# Mutations in a minibinder against ribosome-binding factor A

The target is ribosome-binding factor A from Bacteria candidate phyla.

Target sequence: MRIEKVNELISQELGRIIQEEIEFEPGVMATIMRTDTSETLENATVYISIFPEAKRGSAIGLLNEKIGDLQKLLNRRLFLRFVPKILFKIDDSVVFLSELDKTFDEIREK

Starting binder sequence: DEEEEEKERRLRKKLSEKELERLLKDRKKHYEKVKKRLLKMKFESPEEREESLEELRKEFRKKARPLEEELEEKRRQ

Predicted structure:
């Protein structure tokens, strides 16, 4: 299975799990912007956007507190022999722009 | 903060028209996704829902506006 498909599966299922299992403060929500799985399929970085921005710190803190439970549920919902270990990062526009630039360089070389 | 804004501005200047269009499309997609979720949430009043939608719109414009301006500049060149 290609890494792009793994990224898509993780984003879809983890997004549903977070919505179903995590109770944020009223009016606070987390959205998965993208997932970046390592070439070895051992790790996946899940880039999260938090609304509103003022609640970013508390929301990411809660996600990290629950990451073990989220990983367990993800492992059960994905029909993969090996599910990457997830890690949350805040999706900053600077980080996103930098990652986009690297992706385009890889495409152009092929 | 000002260092992050300057770094972001330099990165925007380096992006092609196509890359800017892609990034702006992704920002719009994100905005619509969060908006749909807000519309489905239970609020104590319609006023609270509208306040959240307005805050979301403000956050989106803050992030999207610099991309739109750079895109327009590149299209004029």
């Amino acid at each position: 299975m290609r890494i792009e498909k793994v990224n898509e599966l993780i984003s879809q299922e983890l997004g549903r799990i977070i919505q179903e299992e995590i109770e944020f403060e009223p009016g606070v929500m987390a959205t998965i912007m993208r997932t970046d799985t390592s070439e070895t399929l051992e790790n996946a970085t899940v880039y999260i956007s938090i609304f509103p921005e003022a609640k970013r710190g508390s929301a990411i803190g809660l996600l990290n507190e629950k990451i073990g439970d989220l990983q367990k549920l993800l492992n059960r919902r994905l029909f993969l022999r090996f599910v990457p270990k997830i890690l949350f990062k805040i999706d900053d526009s600077v980080v996103f722009l930098s990652e986009l630039d690297k992706t385009f360089d890889e495409i152009r070389e092929k | 903060d000002e260092e992050e804004e300057e770094k972001e501005r330099r990165l925007r200047k380096k992006l092609s028209e196509k890359e800017l269009e892609r990034l702006l499309k992704d920002r719009k997609k994100h905005y619509e996704k969060v908006k749909k979720r807000l519309l489905k949430m239970k609020f104590e009043s319609p006023e609270e829902r509208e306040e959240s939608l307005e805050e979301l719109r403000k956050e989106f414009r803050k992030k999207a506006r610099p991309l739109e301006e750079e895109l327009e500049e590149k299209r004029r060149q």

All structures and outcomes come from computational prediction, and none is measured in the laboratory.

## Glutamate 4 to glutamine, valine 34 to alanine, leucine 56 to isoleucine

With these three mutations, the candidate ranks lower than the starting design, which remains the baseline. Originally, binder Val34 and Leu56 rest against target Phe51, while binder Glu4 grazes target Val94. The candidate cannot be placed reliably on the target. Poorer packing around the phenylalanine ring is plausible, but the mutations' effects cannot be separated.

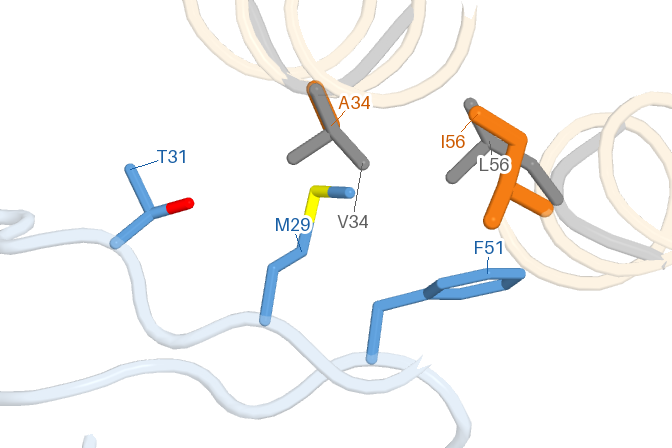
Valine 34 to alanine and leucine 56 to isoleucine, overlaid on the baseline pose, with old side chains gray, new ones orange, and target Met29, Thr31 and Phe51 blue. Dashes in these pictures mark polar contacts in a single prediction; the text counts only contacts that most of the models share.

## Lysine 7 to glutamate, glutamate 8 to asparagine, leucine 56 to glutamate

Predicted binding is reduced by this combination, which is not kept. In the baseline, binder Lys7 and Glu8 touch target Val94, and Glu8 hydrogen-bonds to target Ser93. The candidate's contacts are uncertain. It may lose that polar interaction, and binder Glu56 would bring a charge to where leucine covers the nonpolar target Phe51.

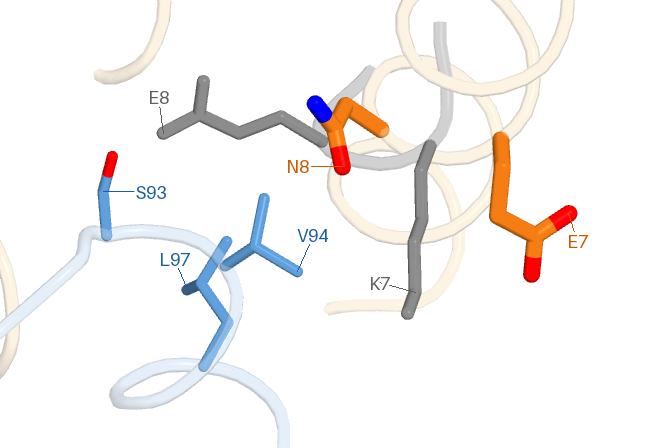
Glutamate 8 to asparagine and lysine 7 to glutamate, overlaid on the baseline pose near target Ser93, Val94 and Leu97.

## Arginine 27 to isoleucine

Mutating binder arginine 27 to isoleucine improves predicted binding, and this candidate becomes the baseline. A salt bridge to target Asp91 gives way to packing against target Phe96. Elsewhere, binder Glu59 gains contact with target Pro52, and binder Lys62 pairs with target Glu53. Covering an aromatic side chain may be worth more here than the original ion pair, whose partners can also be satisfied by water.

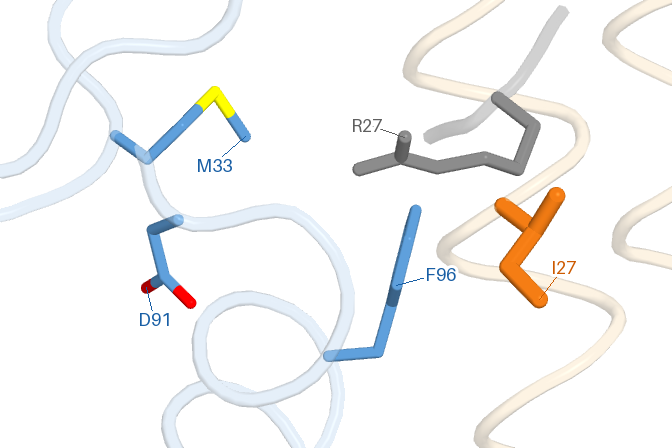
Arginine 27 to isoleucine, with target Met33, Asp91 and Phe96.

## Glutamate 19 to leucine, methionine 41 to lysine, leucine 56 to valine

Computed binding goes down sharply with these mutations, so the baseline stands. Beforehand, binder Glu19 meets target Phe104, binder Met41 lies against target Gly27 and Met29, and binder Leu56 touches target Phe51. No dependable arrangement emerges afterward. A charge in place of the loop methionine and a shorter, branched residue in the third helix could both disturb nonpolar packing.

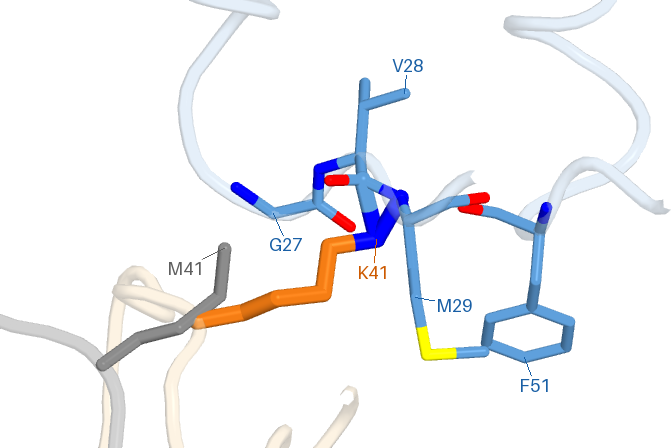
Methionine 41 to lysine, with target Gly27, Val28, Met29 and Phe51.

## Arginine 37 to methionine, serine 52 to lysine, glutamate 55 to aspartate

This candidate ranks far lower and is set aside. In the baseline, binder Arg37 lies along target Met29 and hydrogen-bonds to target Thr31 and the Ala30 backbone. Binder Glu55 contacts target Phe51, which binder Ser52 only brushes. The new complex is too uncertain to inspect, but methionine cannot donate arginine's side-chain hydrogen bonds, and the other mutations may alter the fit around the ring.

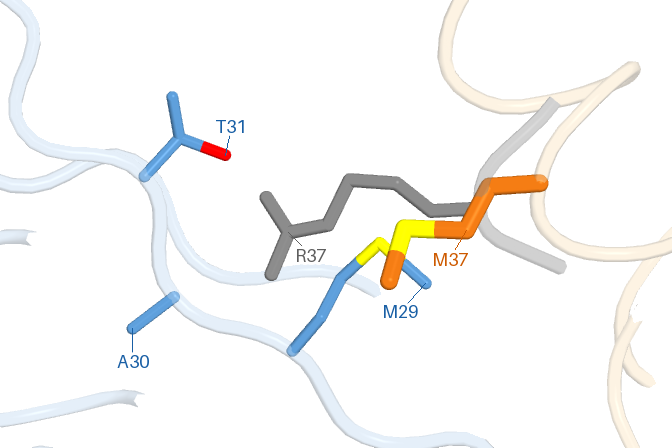
Arginine 37 to methionine, overlaid on the baseline pose beside target Met29, Ala30 and Thr31.

## Aspartate 26 to alanine, valine 34 to isoleucine, glutamate 44 to proline

Predicted binding is improved, and all three mutations enter the baseline. Binder Ala26, like the aspartate, has only a glancing contact. Binder Ile34 keeps valine's partners, target Met29 and Phe51, with a larger side chain. In the binder's loop, Pro44 reaches target Pro26, whereas glutamate has no consistent partner.

Binder Met41 and Phe43 also gain contact with target Pro26, and binder Leu38 with target Gly27, although binder Arg37 loses its hydrogen bond to the target Ala30 backbone. Closer packing between the two loops may explain the gain, but no single mutation can be credited.

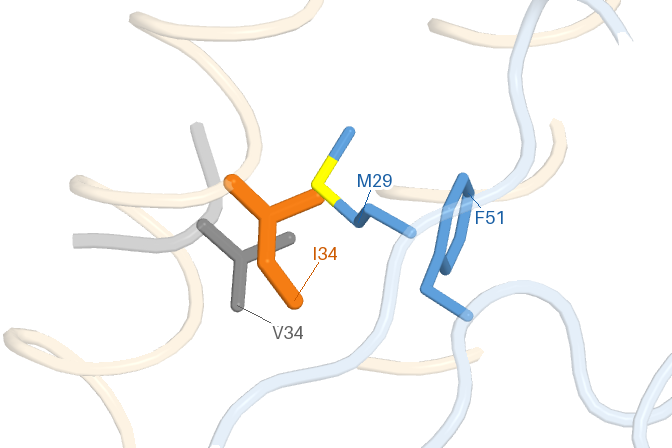
Valine 34 to isoleucine, with target Met29 and Phe51.

## Glutamate 19 to leucine, leucine 38 to methionine, lysine 42 to glutamine

Together these mutations greatly reduce predicted binding and are discarded. Binder Leu19 settles against target Phe104, which glutamate only skims. Binder Met38 retains target Met29 and Phe51 but loses Gly27. Binder Gln42 lacks lysine's faint contact with target Pro26, and binder Phe43 and Pro44 also leave that proline. The loosened loop contacts may outweigh the added packing at binder position 19.

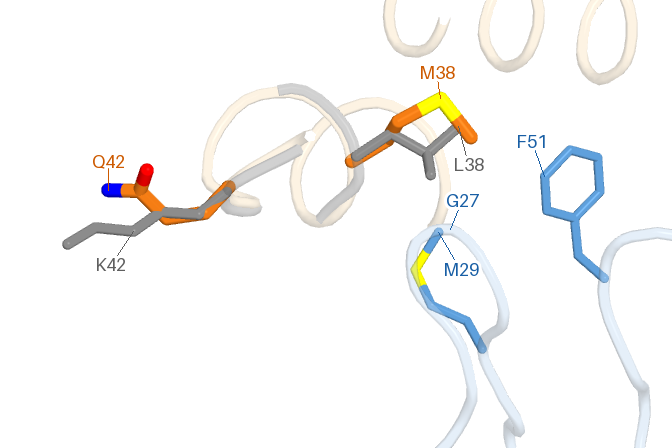
Leucine 38 to methionine and lysine 42 to glutamine, with target Gly27, Met29 and Phe51.

## Leucine 56 to isoleucine

On its own, binder leucine 56 to isoleucine ranks far lower, leaving the baseline in place. Both side chains touch target Phe51, but the binder moves. Its first helix gains contacts with target Val94 and Val95, while binder Leu23 leaves target Phe96 and binder Met41 leaves target Pro26. Isoleucine branches closer to the backbone than leucine, and that shape may fit poorly at this helical site.

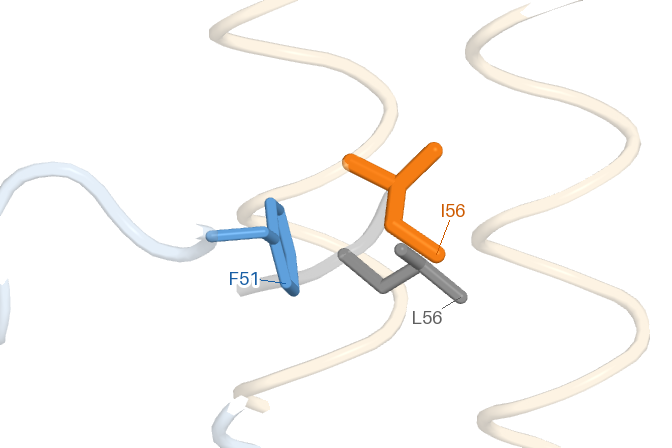
Leucine 56 to isoleucine, beside target Phe51.

## Leucine 38 to asparagine

When binder leucine 38 becomes asparagine, computed binding goes down steeply, and the mutation is dropped. Leucine reaches from the second helix to target Gly27, Met29 and Phe51, whereas the candidate has no trustworthy placement. An amide probably suits this nonpolar patch poorly, because burying it costs hydrogen bonds to water.

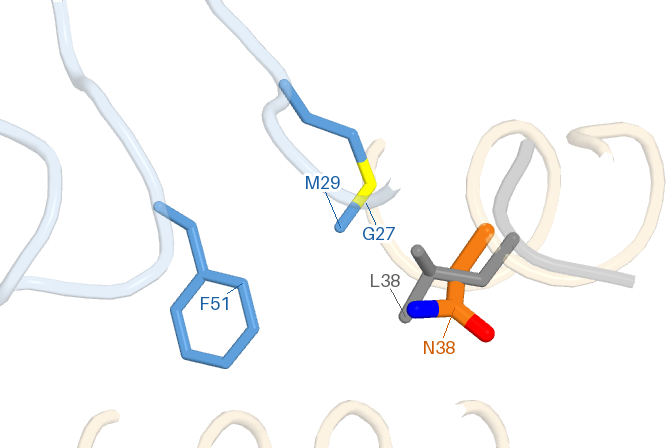
Leucine 38 to asparagine, with target Gly27, Met29 and Phe51.

## Leucine 23 to valine

Binder leucine 23 to valine leaves predicted binding essentially unchanged, and the baseline keeps leucine. Either residue rests against target Phe96, suggesting that this position in the second helix does not need leucine's full length.

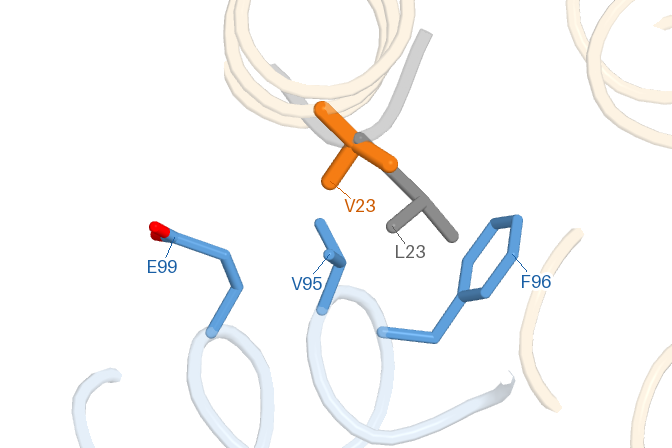
Leucine 23 to valine, with target Val95, Phe96 and Glu99.

## Glutamate 19 to tryptophan, histidine 30 to tryptophan, lysine 62 to arginine

The candidate carrying these mutations ranks lower and is not adopted. Binder Arg62 preserves the salt bridge to target Glu53, but the binder shifts and neither tryptophan finds a stable partner. In the baseline, binder His30 sits against target Thr31 and Met33, and binder Glu19 skims the target helix around Phe104. The bulky indole may not fit the histidine's site, although that mutation is not isolated here.

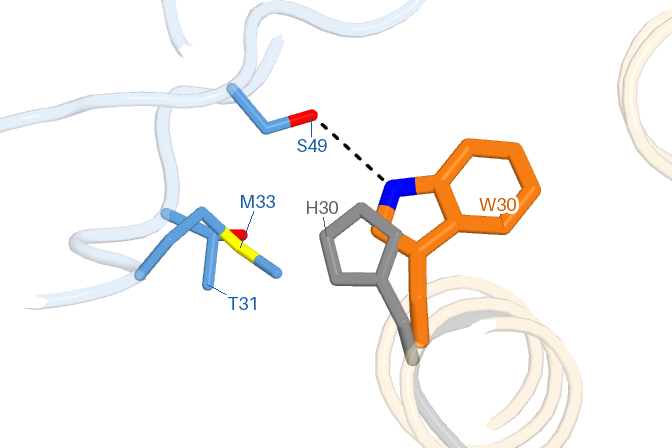
Histidine 30 to tryptophan, with target Thr31, Met33 and Ser49.

## Leucine 11 to asparagine, glutamate 19 to arginine, phenylalanine 43 to histidine

A large reduction in predicted binding follows, and the baseline is retained. Binder Leu11 and Glu19 have little or no contact beforehand, but binder Phe43 covers target Pro26 and Gly27. None of the replacements engages the target consistently. The binder repositions, its Met41 leaving target Pro26 and its Lys63 pairing with target Glu53. The more polar histidine may weaken loop packing, though the other mutations could contribute.

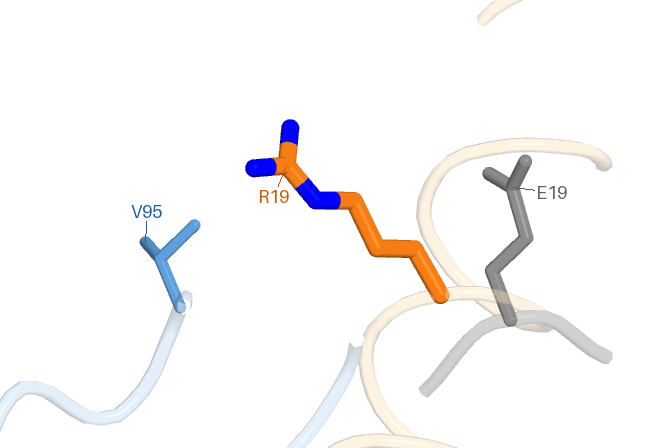
Glutamate 19 to arginine, with target Val95 and the baseline binder overlaid on the candidate's pose.

## Leucine 56 to alanine

Computed binding goes up with binder leucine 56 to alanine, giving a new baseline. Alanine still touches target Phe51. Binder Lys63 gains a salt bridge to target Glu53, while binder Glu59 loses contact with target Pro52. A small, helix-favoring residue may let the third helix settle more comfortably against the ring. This would also fit the earlier loss with isoleucine, which adds bulk near the backbone.

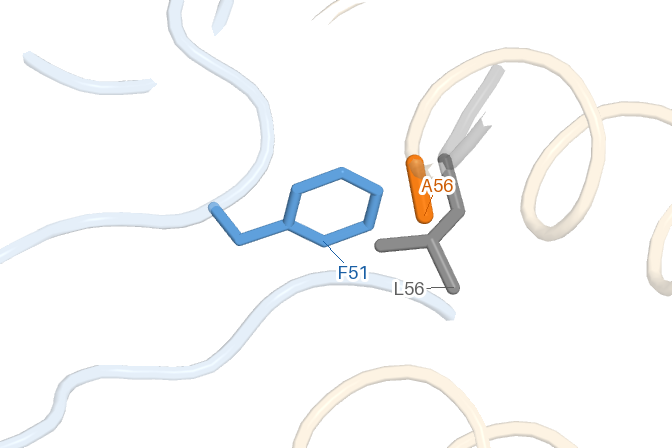
Leucine 56 to alanine, beside target Phe51.

## Tyrosine 31 to isoleucine

Changing binder tyrosine 31 to isoleucine reduces predicted binding, so tyrosine stays. It only grazes target Phe51, and isoleucine makes no persistent contact. So small a difference in contacts does not readily explain the result.

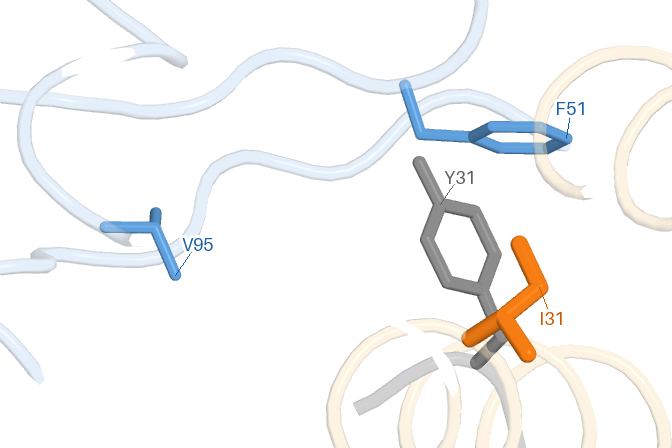
Tyrosine 31 to isoleucine, with target Phe51 and Val95.

## Leucine 38 to phenylalanine

Binder leucine 38 to phenylalanine ranks far below the baseline and is not carried forward. The ring keeps target Gly27 and Phe51 but loses Met29. Binder Met41 also leaves target Gly27, while binder Tyr31 moves against target Phe51. Alongside the asparagine and methionine candidates, this suggests that the site depends on leucine's shape as well as its hydrophobicity.

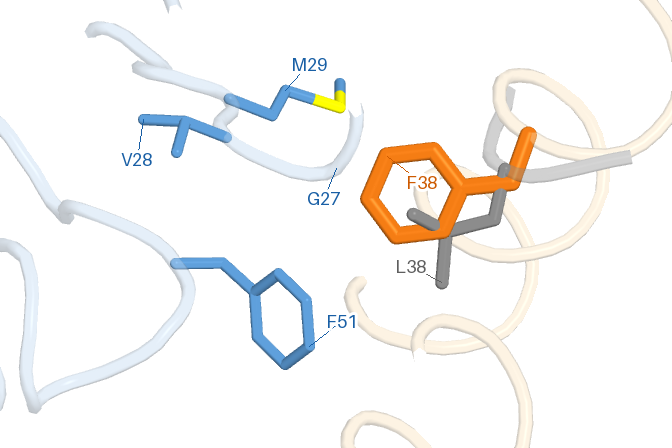
Leucine 38 to phenylalanine, with target Gly27, Val28, Met29 and Phe51.

## Leucine 15 to methionine

With binder leucine 15 to methionine, computed binding holds about level, and the baseline is kept. Leucine, in the loop after the first helix, contacts target Leu100, whereas methionine has no regular partner. That contact appears to contribute little.

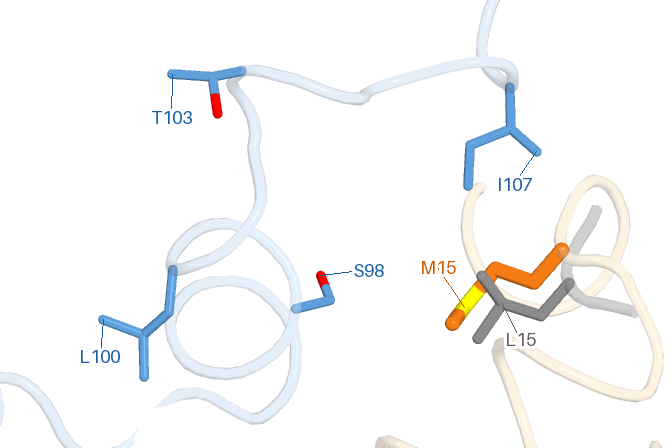
Leucine 15 to methionine, with target Ser98, Leu100, Thr103 and Ile107.

## Leucine 23 to alanine

Predicted binding is about unchanged for binder leucine 23 to alanine, and leucine remains in the baseline. Packing against target Phe96 and Leu100 dwindles to a light touch on Phe96, and binder His30 loses target Thr31. As with valine, the result suggests that this position tolerates a smaller side chain despite its place in the interface.

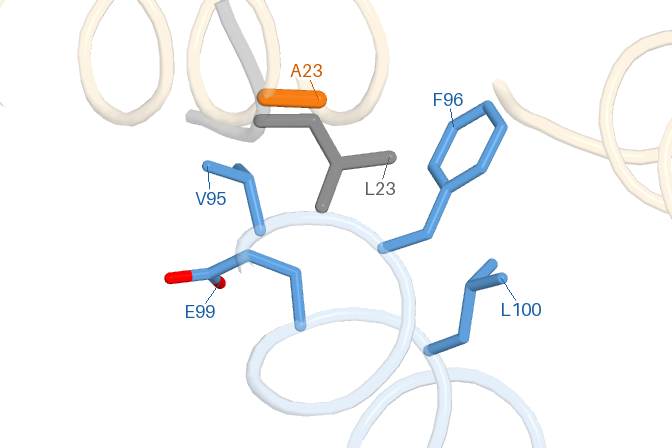
Leucine 23 to alanine, with target Val95, Phe96, Glu99 and Leu100.

## Leucine 15 to proline, isoleucine 27 to proline, histidine 30 to tryptophan

These mutations send computed binding sharply down and are not retained. Binder Pro15 lacks leucine's contact with target Leu100, and binder Pro27 merely brushes target Val94 instead of covering Phe96. In the displaced binder, Trp30 meets target Phe51, replacing histidine's packing against target Thr31, Met33 and Val95 and its hydrogen bond to target Ser49. Proline lacks a backbone amide hydrogen and may distort the second helix, possibly compounding a poor fit for tryptophan.

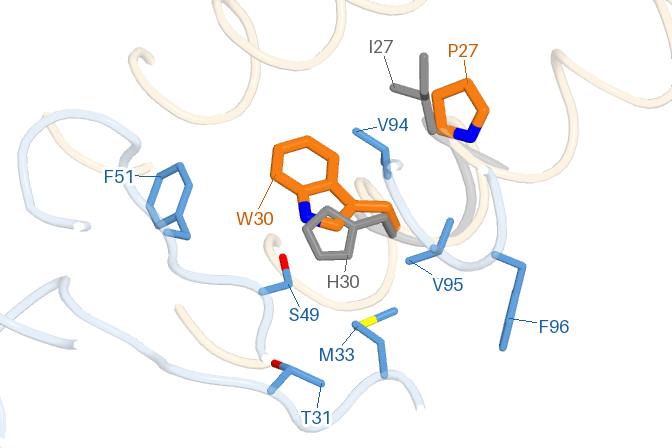
Histidine 30 to tryptophan and isoleucine 27 to proline, with target Thr31, Met33, Ser49, Phe51, Val94, Val95 and Phe96.

## The resulting design and what the predictions favor

The best design combines aspartate 26 to alanine, arginine 27 to isoleucine, valine 34 to isoleucine, glutamate 44 to proline and leucine 56 to alanine. It ranks far higher than the starting design, and its interface is predicted with confidence.

Final binder sequence: DEEEEEKERRLRKKLSEKELERLLKAIKKHYEKIKKRLLKMKFPSPEEREESLEEARKEFRKKARPLEEELEEKRRQ

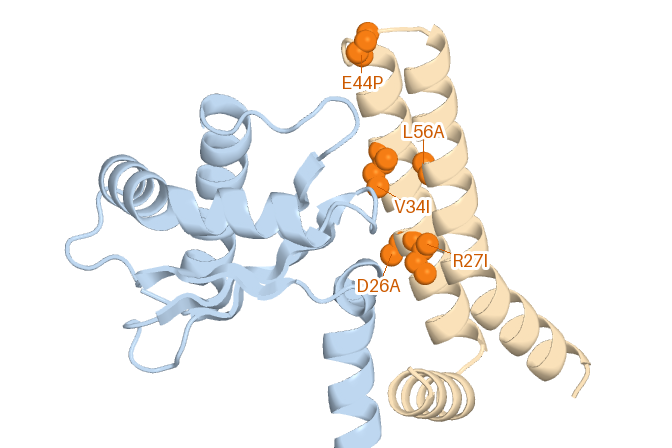
The whole final complex, with the target pale blue, the binder pale orange and side chains that differ from the start as orange spheres.

The predictions favor a closely fitted nonpolar surface around target Met29 and Phe51. On the binder, this means leucine at 38, an aliphatic residue such as isoleucine at 34, and a small alanine at 56, with Tyr31 retained nearby. Binder Met41, Phe43 and Pro44 extend the packing over the target loop at Pro26 and Gly27, although the evidence for them and for Ile34 comes from combined mutations. At binder position 27, isoleucine against target Phe96 is preferred to the salt-bridging arginine.

Polar contacts accompany this packing in the final model. Binder His30 hydrogen-bonds to target Ser49, binder Lys62 and Lys63 pair with target Glu53, and binder Arg22 pairs with target Glu99, though none is tested alone. Binder position 23 accepts smaller nonpolar residues, and position 15 accepts methionine.

The predictions most directly disfavor asparagine or phenylalanine at binder position 38 and isoleucine at 31 or 56. Less certainly, they argue against tryptophan at 30, proline within the second helix, removal of Arg37, and more polar residues at 41 or 43. Around target Phe51, they favor side chains matched in shape over those that are simply large and hydrophobic.